# Nanobody replacements against a DUF2750 domain-containing protein

The target, a DUF2750 domain-containing protein from Alteromonadaceae: MTNKNDVIAQSDPQSRYLFFMQSAVDHQEIWILNDSDGCVMFNTDDEDCVPVWPSQEHAQAWAVDEWQDCEAKSIELKVWLERWTRGLEGDELAVVVFPNIEQEGYVMDPEELDAALRKKMNKQQSR

The starting binder, a 122-residue nanobody: QVQLVESGGGLVQAGGSLRLSCAASGRTLLIGRMGWFRQAPGKERDIVAAITILGGSTYYADSVKGRFTISRDNAKNTVYLQMNSLKPEDTAVYYCNAKSRRWSDGEPSDSWGQGTQVTVSS

Co-folded model of the target and the binder:
Amino acid sequence: MTNKNDVIAQSDPQSRYLFFMQSAVDHQEIWILNDSDGCVMFNTDDEDCVPVWPSQEHAQAWAVDEWQDCEAKSIELKVWLERWTRGLEGDELAVVVFPNIEQEGYVMDPEELDAALRKKMNKQQSR
Amino acid sequence: QVQLVESGGGLVQAGGSLRLSCAASGRTLLIGRMGWFRQAPGKERDIVAAITILGGSTYYADSVKGRFTISRDNAKNTVYLQMNSLKPEDTAVYYCNAKSRRWSDGEPSDSWGQGTQVTVSS
């Protein structure tokens, strides 16, 4: 659940994606929701997705109802690129970026997200 | 860890009905989706039907829509596949599948039963 005063969380999926990409590179981290059994997944008709968020606050807002015992966890961007991309790819999982309350968001394969993050990092670094 | 046990398979004449059951045990609170797959000799294992545990949404392969119904009994951790108007092409081993609500690198997110044979005679 998101705060009704949170302008970016109420924006369209492309805007949330761009905000996520900037935040991940700026802070060198990606946020997931997690418990002792692992990372939360959204189960759908044709694929399963790992949701990711740009900040602790955005991820933690989802720790309600059936997820009330889960906690936001940061993954260092370096660790994501070195390990999570391969792990998710190997298990044929997608990533849903900054989902809204209807669990909708920009869906990417892990390899696509990896490439986009590296491109963003390189562009920011060259300036 | 989740264990899945199928039952209810057998031999039936075309046009007949069967009801498959899949009982889950173990860490069943981690199950996010359950479903049925089938595999005919020499063919790939194909999805037949699925149901999400949290929302109750159902999916059916086109070949079984209107004939098969998936349902669940949460108190028994069991899903059922009611198979009506059976055809010879429904002949296969039917496998129960459970998909986890959590992901951990290096651990399987799916659990599978051993399968139950369904044979539809013409």
């Amino acid at each position: 659940m998101t705060n009704k005063n949170d302008v970016i969380a109420q924006s369209d999926p492309q805007s949330r994606y761009l905000f996520f990409m900037q935040s991940a590179v700026d802070h060198q981290e990606i946020w997931i929701l997690n418990d002792s059994d692992g990372c939360v997944m959204f189960n759908t008709d044709d694929e399963d997705c790992v949701p990711v968020w740009p900040s602790q606050e955005h991820a933690q807002a989802w720790a309600v109802d059936e997820w009330q015992d889960c906690e936001a966890k940061s993954i260092e961007l370096k660790v994501w690129l070195e390990r999570w991309t391969r792990g998710l790819e190997g298990d044929e999982l997608a990533v849903v970026v900054f989902p809204n309350i209807e669990q909708e968001g920009y869906v990417m394969d892990p390899e696509e997200l990896d490439a986009a993050l590296r491109k963003k990092m390189n562009k920011q670094q060259s300036r | 860890q989740v264990q899945l046990v199928e039952s209810g398979g057998g031999l039936v004449q075309a046009g007949g009905s069967l009801r498959l059951s899949c009982a889950a045990s173990g860490r069943t609170l981690l199950i996010g989706r359950m479903g049925w797959f089938r595999q005919a000799p020499g063919k790939e294992r194909d999805i037949v039907a699925a149901i999400t545990i949290l929302g109750g949404s159902t999916y059916y392969a086109d070949s079984v829509k209107g004939r098969f119904t998936i349902s669940r009994d949460n108190a028994k951790n069991t899903v059922y596949l009611q198979m009506n108007s059976l055809k010879p092409e429904d002949t296969a081993v039917y496998y129960c599948n459970a998909k986890s609500r959590r992901w951990s690198d290096g651990e399987p997110s799916d659990s599978w039963g051993q399968g139950t044979q369904v044979t539809v005679s013409s």

Numbering is sequential along each chain and follows no antibody scheme. The site combined an acid-rich loop region of the target (D35 to D46), the strand residue D48, loop residues E66 and L93, and a helical patch from R83 to D91. The binder approached it mainly through CDR1 and CDR3.

All structures and outcomes here were computed, and none was measured in an experiment. Each mutant was compared with the template, meaning the best design up to that point.

## 1. W103->F

For binding to the target, W103->F in CDR3 was predicted to be strongly detrimental. The tryptophan had lain against target M41, W84, G87, L88, D91 and L93, with a hydrogen bond to D91 and a backbone pairing with C39. The mutant could not be placed reliably. Phenylalanine is smaller and lacks the indole NH, so poorer filling and a missing donor may both have mattered.

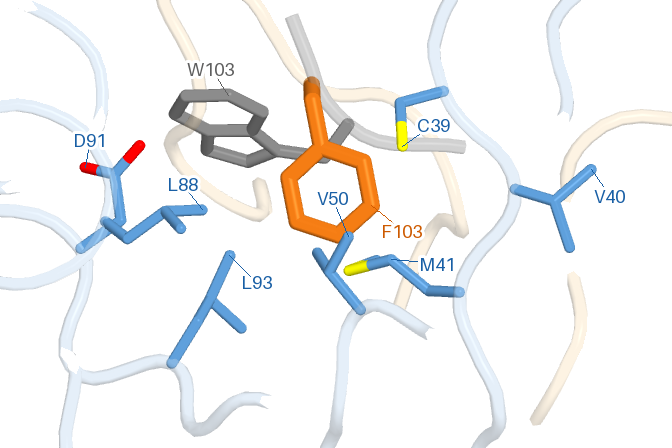
W103->F laid onto the template's pose near target M41, L88, D91 and L93, with the old side chain gray, the new one orange and target residues blue. Each close-up shows one of several predicted models, with close polar atoms joined by dashes; a bond that most other predictions lack is treated as absent in the text.

## 2. L30->D

The L30->D mutant was expected to show weaker binding than the template. In CDR1, the leucine had rested against target D37. The replacement brought a carboxylate close to that acid, and repulsion between like charges was the likely cost.

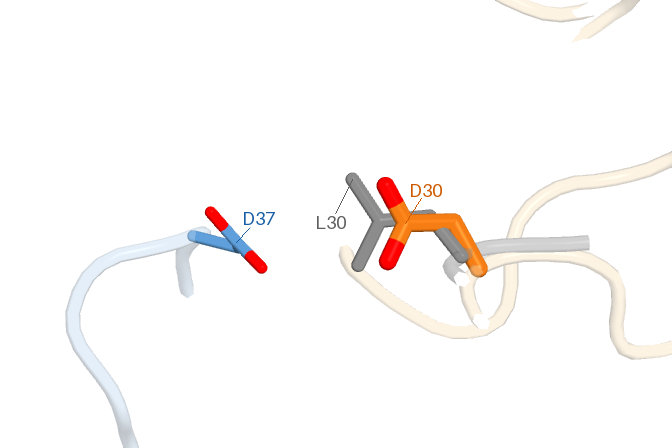
L30->D beside target D37.

## 3. L29->Y

The L29->Y mutant was predicted to bind more strongly and became the template. This CDR1 leucine had made no consistent contact, and the tyrosine only grazed target D37. A longer side chain with a hydroxyl could suit an acidic edge, but so faint a contact did not explain the gain.

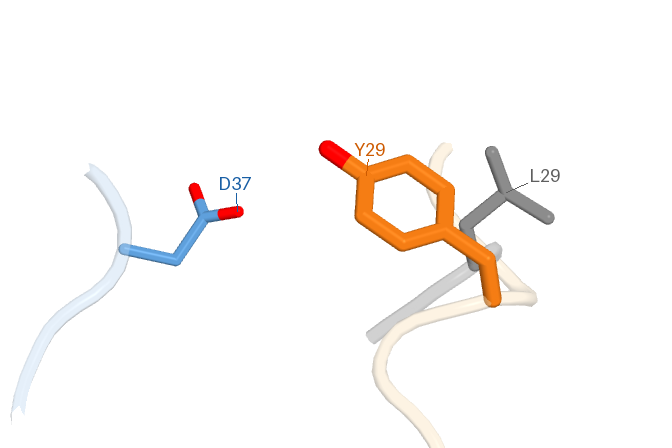
L29->Y beside target D37.

## 4. S109->Y

Introducing S109->Y into CDR3 left the predicted affinity about unchanged, and the template stayed. The serine had just brushed target M41, whereas the tyrosine lay against M41, D48 and L93 and hydrogen-bonded to D48. Elsewhere, binder D105 gained a salt bridge with target R83, and binder K99 lost contact with target D48. The added contacts brought no net benefit in this template.

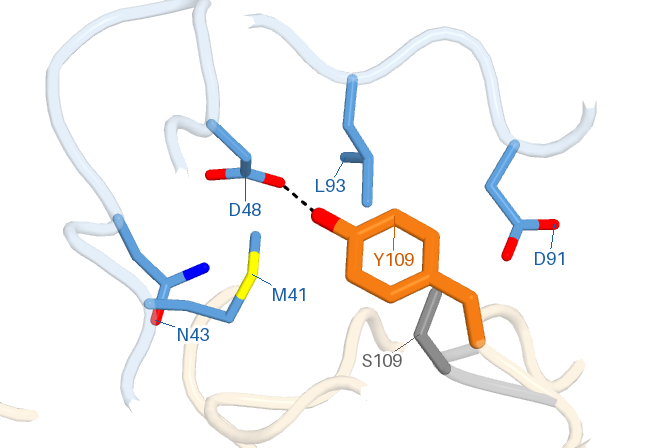
S109->Y near target M41, D48, D91 and L93.

## 5. T58->F

The binder bearing T58->F performed like the template in the prediction and was not kept. Both side chains at this CDR2 position only skimmed target D45, although binder L54 picked up contact with target E66. The ring apparently found little surface to cover.

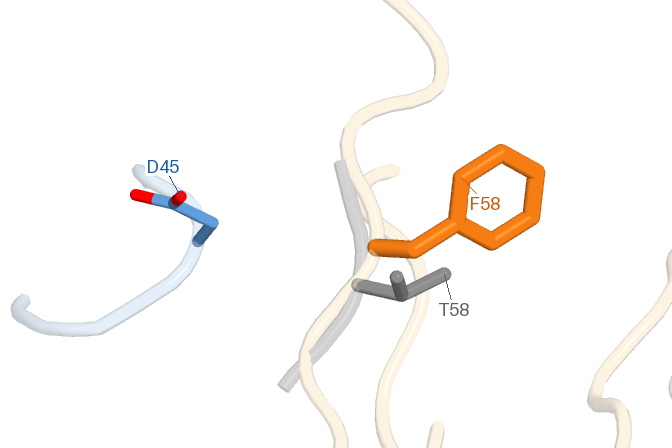
T58->F beside target D45.

## 6. R102->Y

Given R102->Y, the mutant was expected to fall short of the template. The CDR3 arginine had run along target D35, D37, G38 and V40, forming a salt bridge with D35. Tyrosine covered the same residues and C39, but offered D35 only a neutral hydrogen bond.

Binder L54 and R101 gained contact with target E66, and binder K99 formed a salt bridge with target D48, without making up the difference. This suggested that positive charge suited the acidic loop better than broader coverage did.

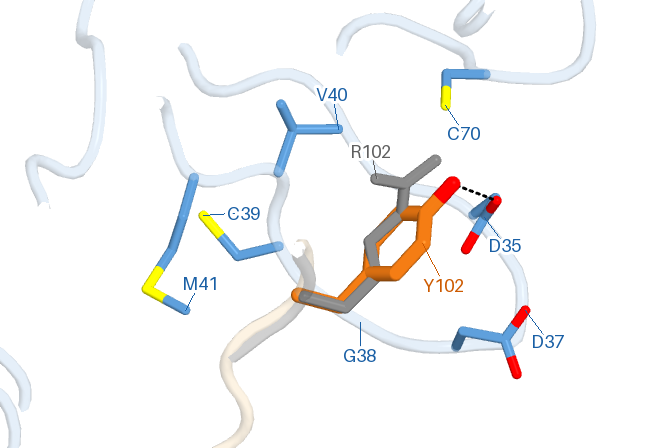
R102->Y along target D35, D37, G38, C39 and V40.

## 7. W103->T

For binding to the target, W103->T was computed to be severely detrimental. No dependable pose emerged. A short, branched threonine could hardly span the surface that tryptophan had covered between target M41 and the helix bearing L88 and D91. Together with the phenylalanine result, this pointed to a need for the full indole.

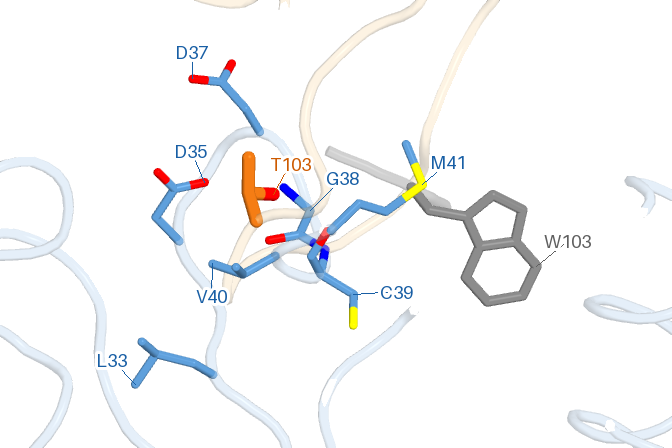
W103->T laid onto the template's pose near target G38, C39, V40 and M41.

## 8. G32->S

The G32->S mutant was expected to bind more weakly than the template. The CDR1 glycine had made only glancing contact with target N43, while serine pressed against it and formed a hydrogen bond. Binder K99 gained a salt bridge with target D48, but binder T52 lost contact with target T44. Even a small side chain may have crowded this spot or disturbed a backbone shape that glycine allowed.

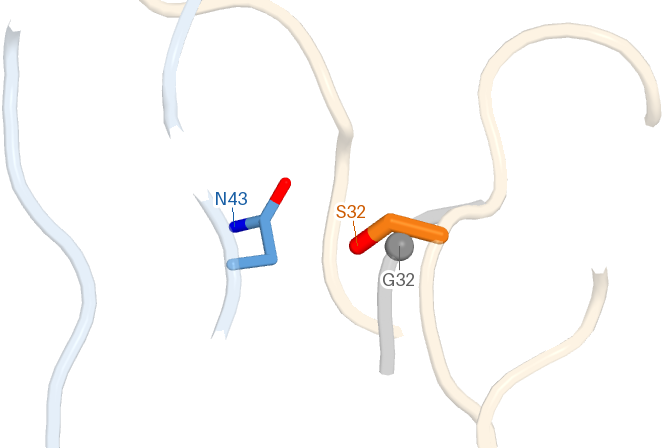
G32->S beside target N43.

## 9. R33->K

The R33->K mutant was predicted to bind more strongly and became the template, carrying L29->Y with it. Like the arginine, this CDR1 lysine hydrogen-bonded to the backbone of target T44 and formed a salt bridge with D48. The arginine's contact with target D45 disappeared, as did that of binder K99 with target D48. A slimmer cation may have fitted the acidic loop more easily, though the contacts alone did not account for the improvement.

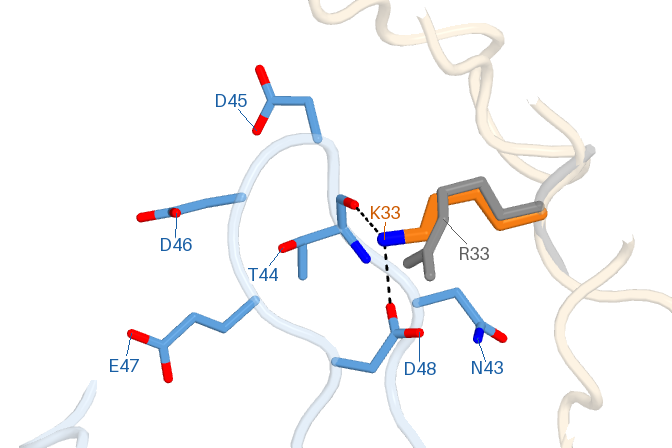
R33->K near target T44, D45, D46 and D48.

## 10. G32->S with K33 present

Introducing G32->S into the new template sharply decreased its predicted affinity. Serine again turned a faint contact with target N43 into a close one with a hydrogen bond, and binder Y29 gained a hydrogen bond to target D37. Once more, binder T52 came away from target T44. That recurring loss supported the inference that a side chain here disturbed the fit against the target loop.

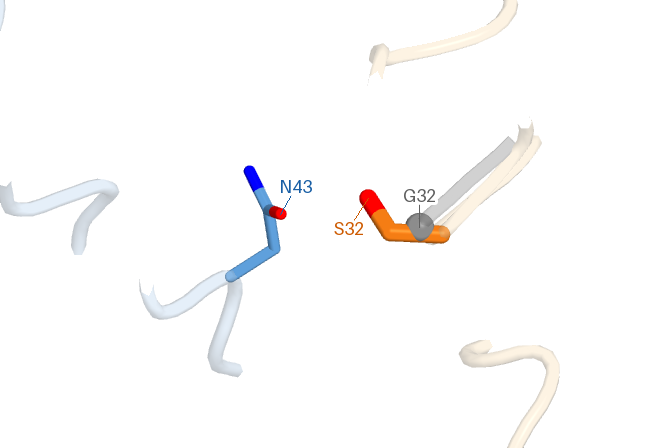
G32->S in the K33 template, beside target N43.

## 11. D105->L

The binder bearing D105->L was modelled to perform like the template, which stayed. The CDR3 aspartate had sat at the fringe of target R83 and G87. Leucine settled against R83 and W84, while binder K99 regained contact with target D48 and binder W103 no longer rested against target D91. Extra nonpolar contact with the helix seemed to bring no net return.

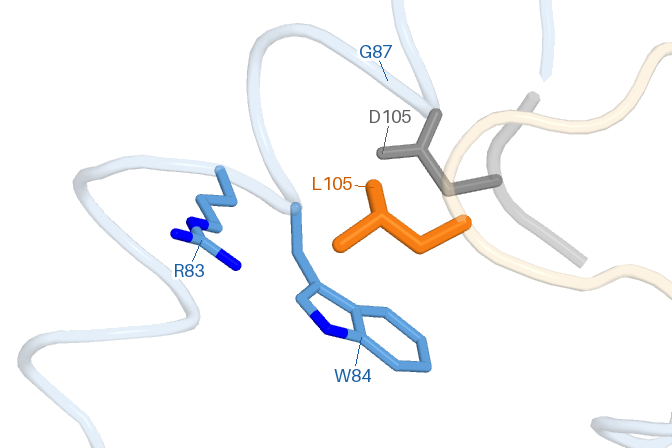
D105->L near target R83, W84 and G87.

## 12. S109->Y with K33 present

Given S109->Y, this mutant was expected to surpass the template, and it took its place. The serine had only brushed target D91. Tyrosine lay across target M41, D48, D91 and L93 and hydrogen-bonded to D48, a sensible match of ring and hydroxyl to a partly nonpolar, partly acidic surface.

The same replacement had been neutral in mutant 4, whose template differed only in having R33. Binder residues 33 and 109 both reached target D48, so lysine may have accommodated the tyrosine better. This time there was also no contact between binder K99 and target D48 to lose.

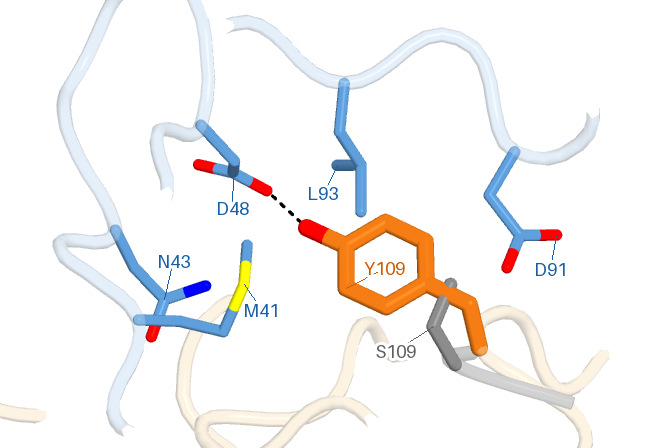
S109->Y in the K33 template, near target M41, D48, D91 and L93.

## 13. D105->P

For binding to the target, D105->P was predicted to be neutral, and it was not kept. Proline traded the aspartate's marginal contacts with target R83 and G87 for contact with W84. CDR3 apparently tolerated both the lost charge and a more constrained backbone here.

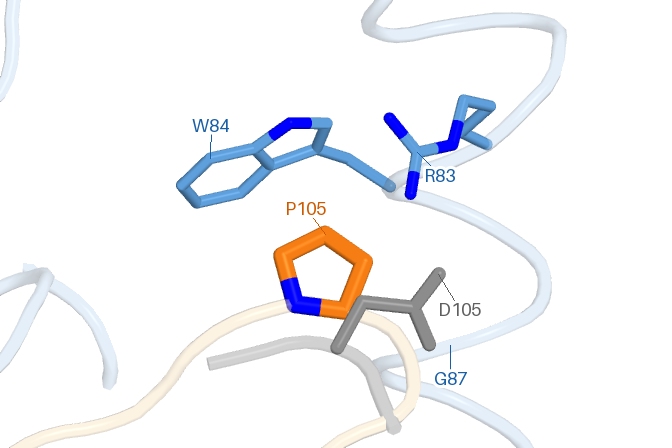
D105->P near target R83, W84 and G87.

## 14. R101->Y

The R101->Y mutant was expected to show far weaker binding than the template. The CDR3 arginine had paired backbone to backbone with target M41, and the mutant gave no trustworthy pose. Tyrosine could in principle make the same bond, so that contact did not explain the loss. The arginine may have supported the loop's shape or supplied attraction to the acidic target.

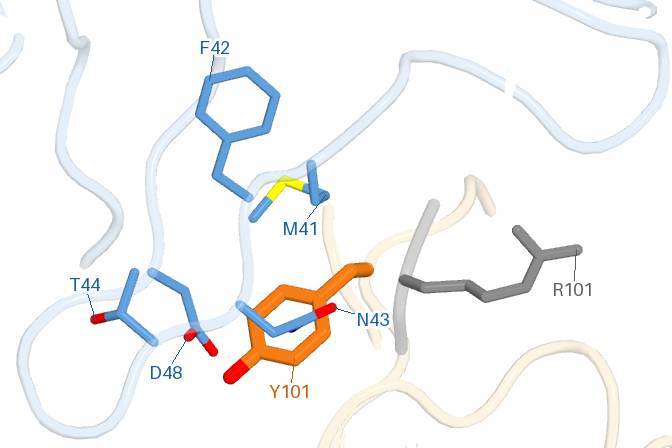
R101->Y laid onto the template's pose near target M41, F42 and N43.

## 15. D105->E

The D105->E mutant was predicted to bind about as strongly as the template, which stayed. Where aspartate had been only just within reach of target R83 and G87, the longer glutamate lay against R83 and formed a salt bridge. Such pairs often add little when exposed to water. With leucine and proline also neutral, this position looked peripheral.

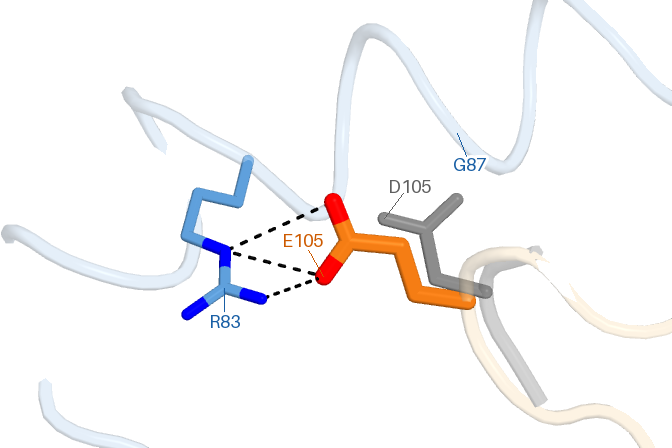
D105->E near target R83 and G87.

## 16. R101->L

Introducing R101->L greatly decreased the predicted affinity. As with tyrosine, the binder could not be positioned with confidence, leaving no evidence that its backbone bond to target M41 survived. Both an aromatic and an aliphatic replacement had fared badly, suggesting a role for the arginine's charge or flexible length.

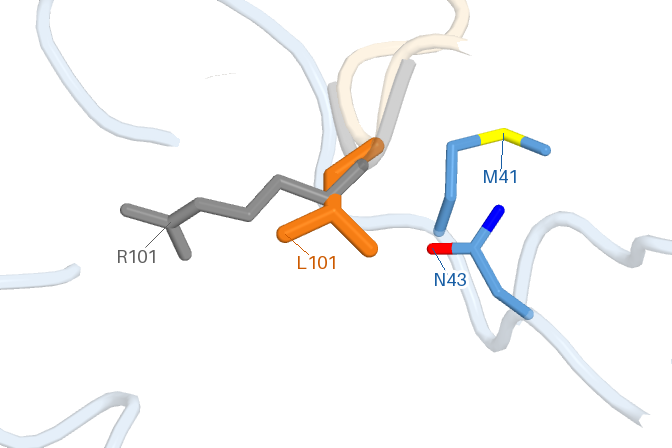
R101->L laid onto the template's pose near target M41 and N43.

## The final design

The best design was mutant 12, combining L29->Y, R33->K and S109->Y. It was predicted to bind far better than the starting nanobody, with a confidently modelled interface.

Its sequence: QVQLVESGGGLVQAGGSLRLSCAASGRTYLIGKMGWFRQAPGKERDIVAAITILGGSTYYADSVKGRFTISRDNAKNTVYLQMNSLKPEDTAVYYCNAKSRRWSDGEPYDSWGQGTQVTVSS

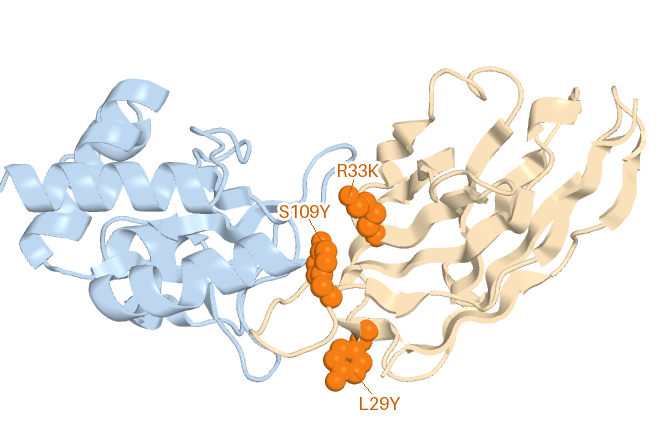
The whole final complex, with the target pale blue, the binder pale orange and the side chains that differ from the start as orange spheres.

## What the predictions favored

The core of the modelled interface was binder S100 to W103, whose backbone hydrogen-bonded to target N43, M41 and C39. The predictions favored tryptophan at binder 103, covering target M41 and the helical patch and bonding to D91. They also favored arginine at 101, for reasons the contacts left open.

The target's acids were best met by positive side chains: binder R102 at target D35, and lysine in preference to arginine at binder 33, facing target D48. Binder R27 paired with target D37 but was not varied. Tyrosine was favored at binder 29, and at 109 when K33 was present, where it joined target D48 to the nonpolar surface of M41 and L93. Binder 58 and 105 were indifferent to the replacements tried.

The predictions argued against shrinking binder W103, removing the charge at 101 or 102, placing an acid at 30 beside target D37, and replacing G32, where even serine's new hydrogen bond came with weaker computed binding.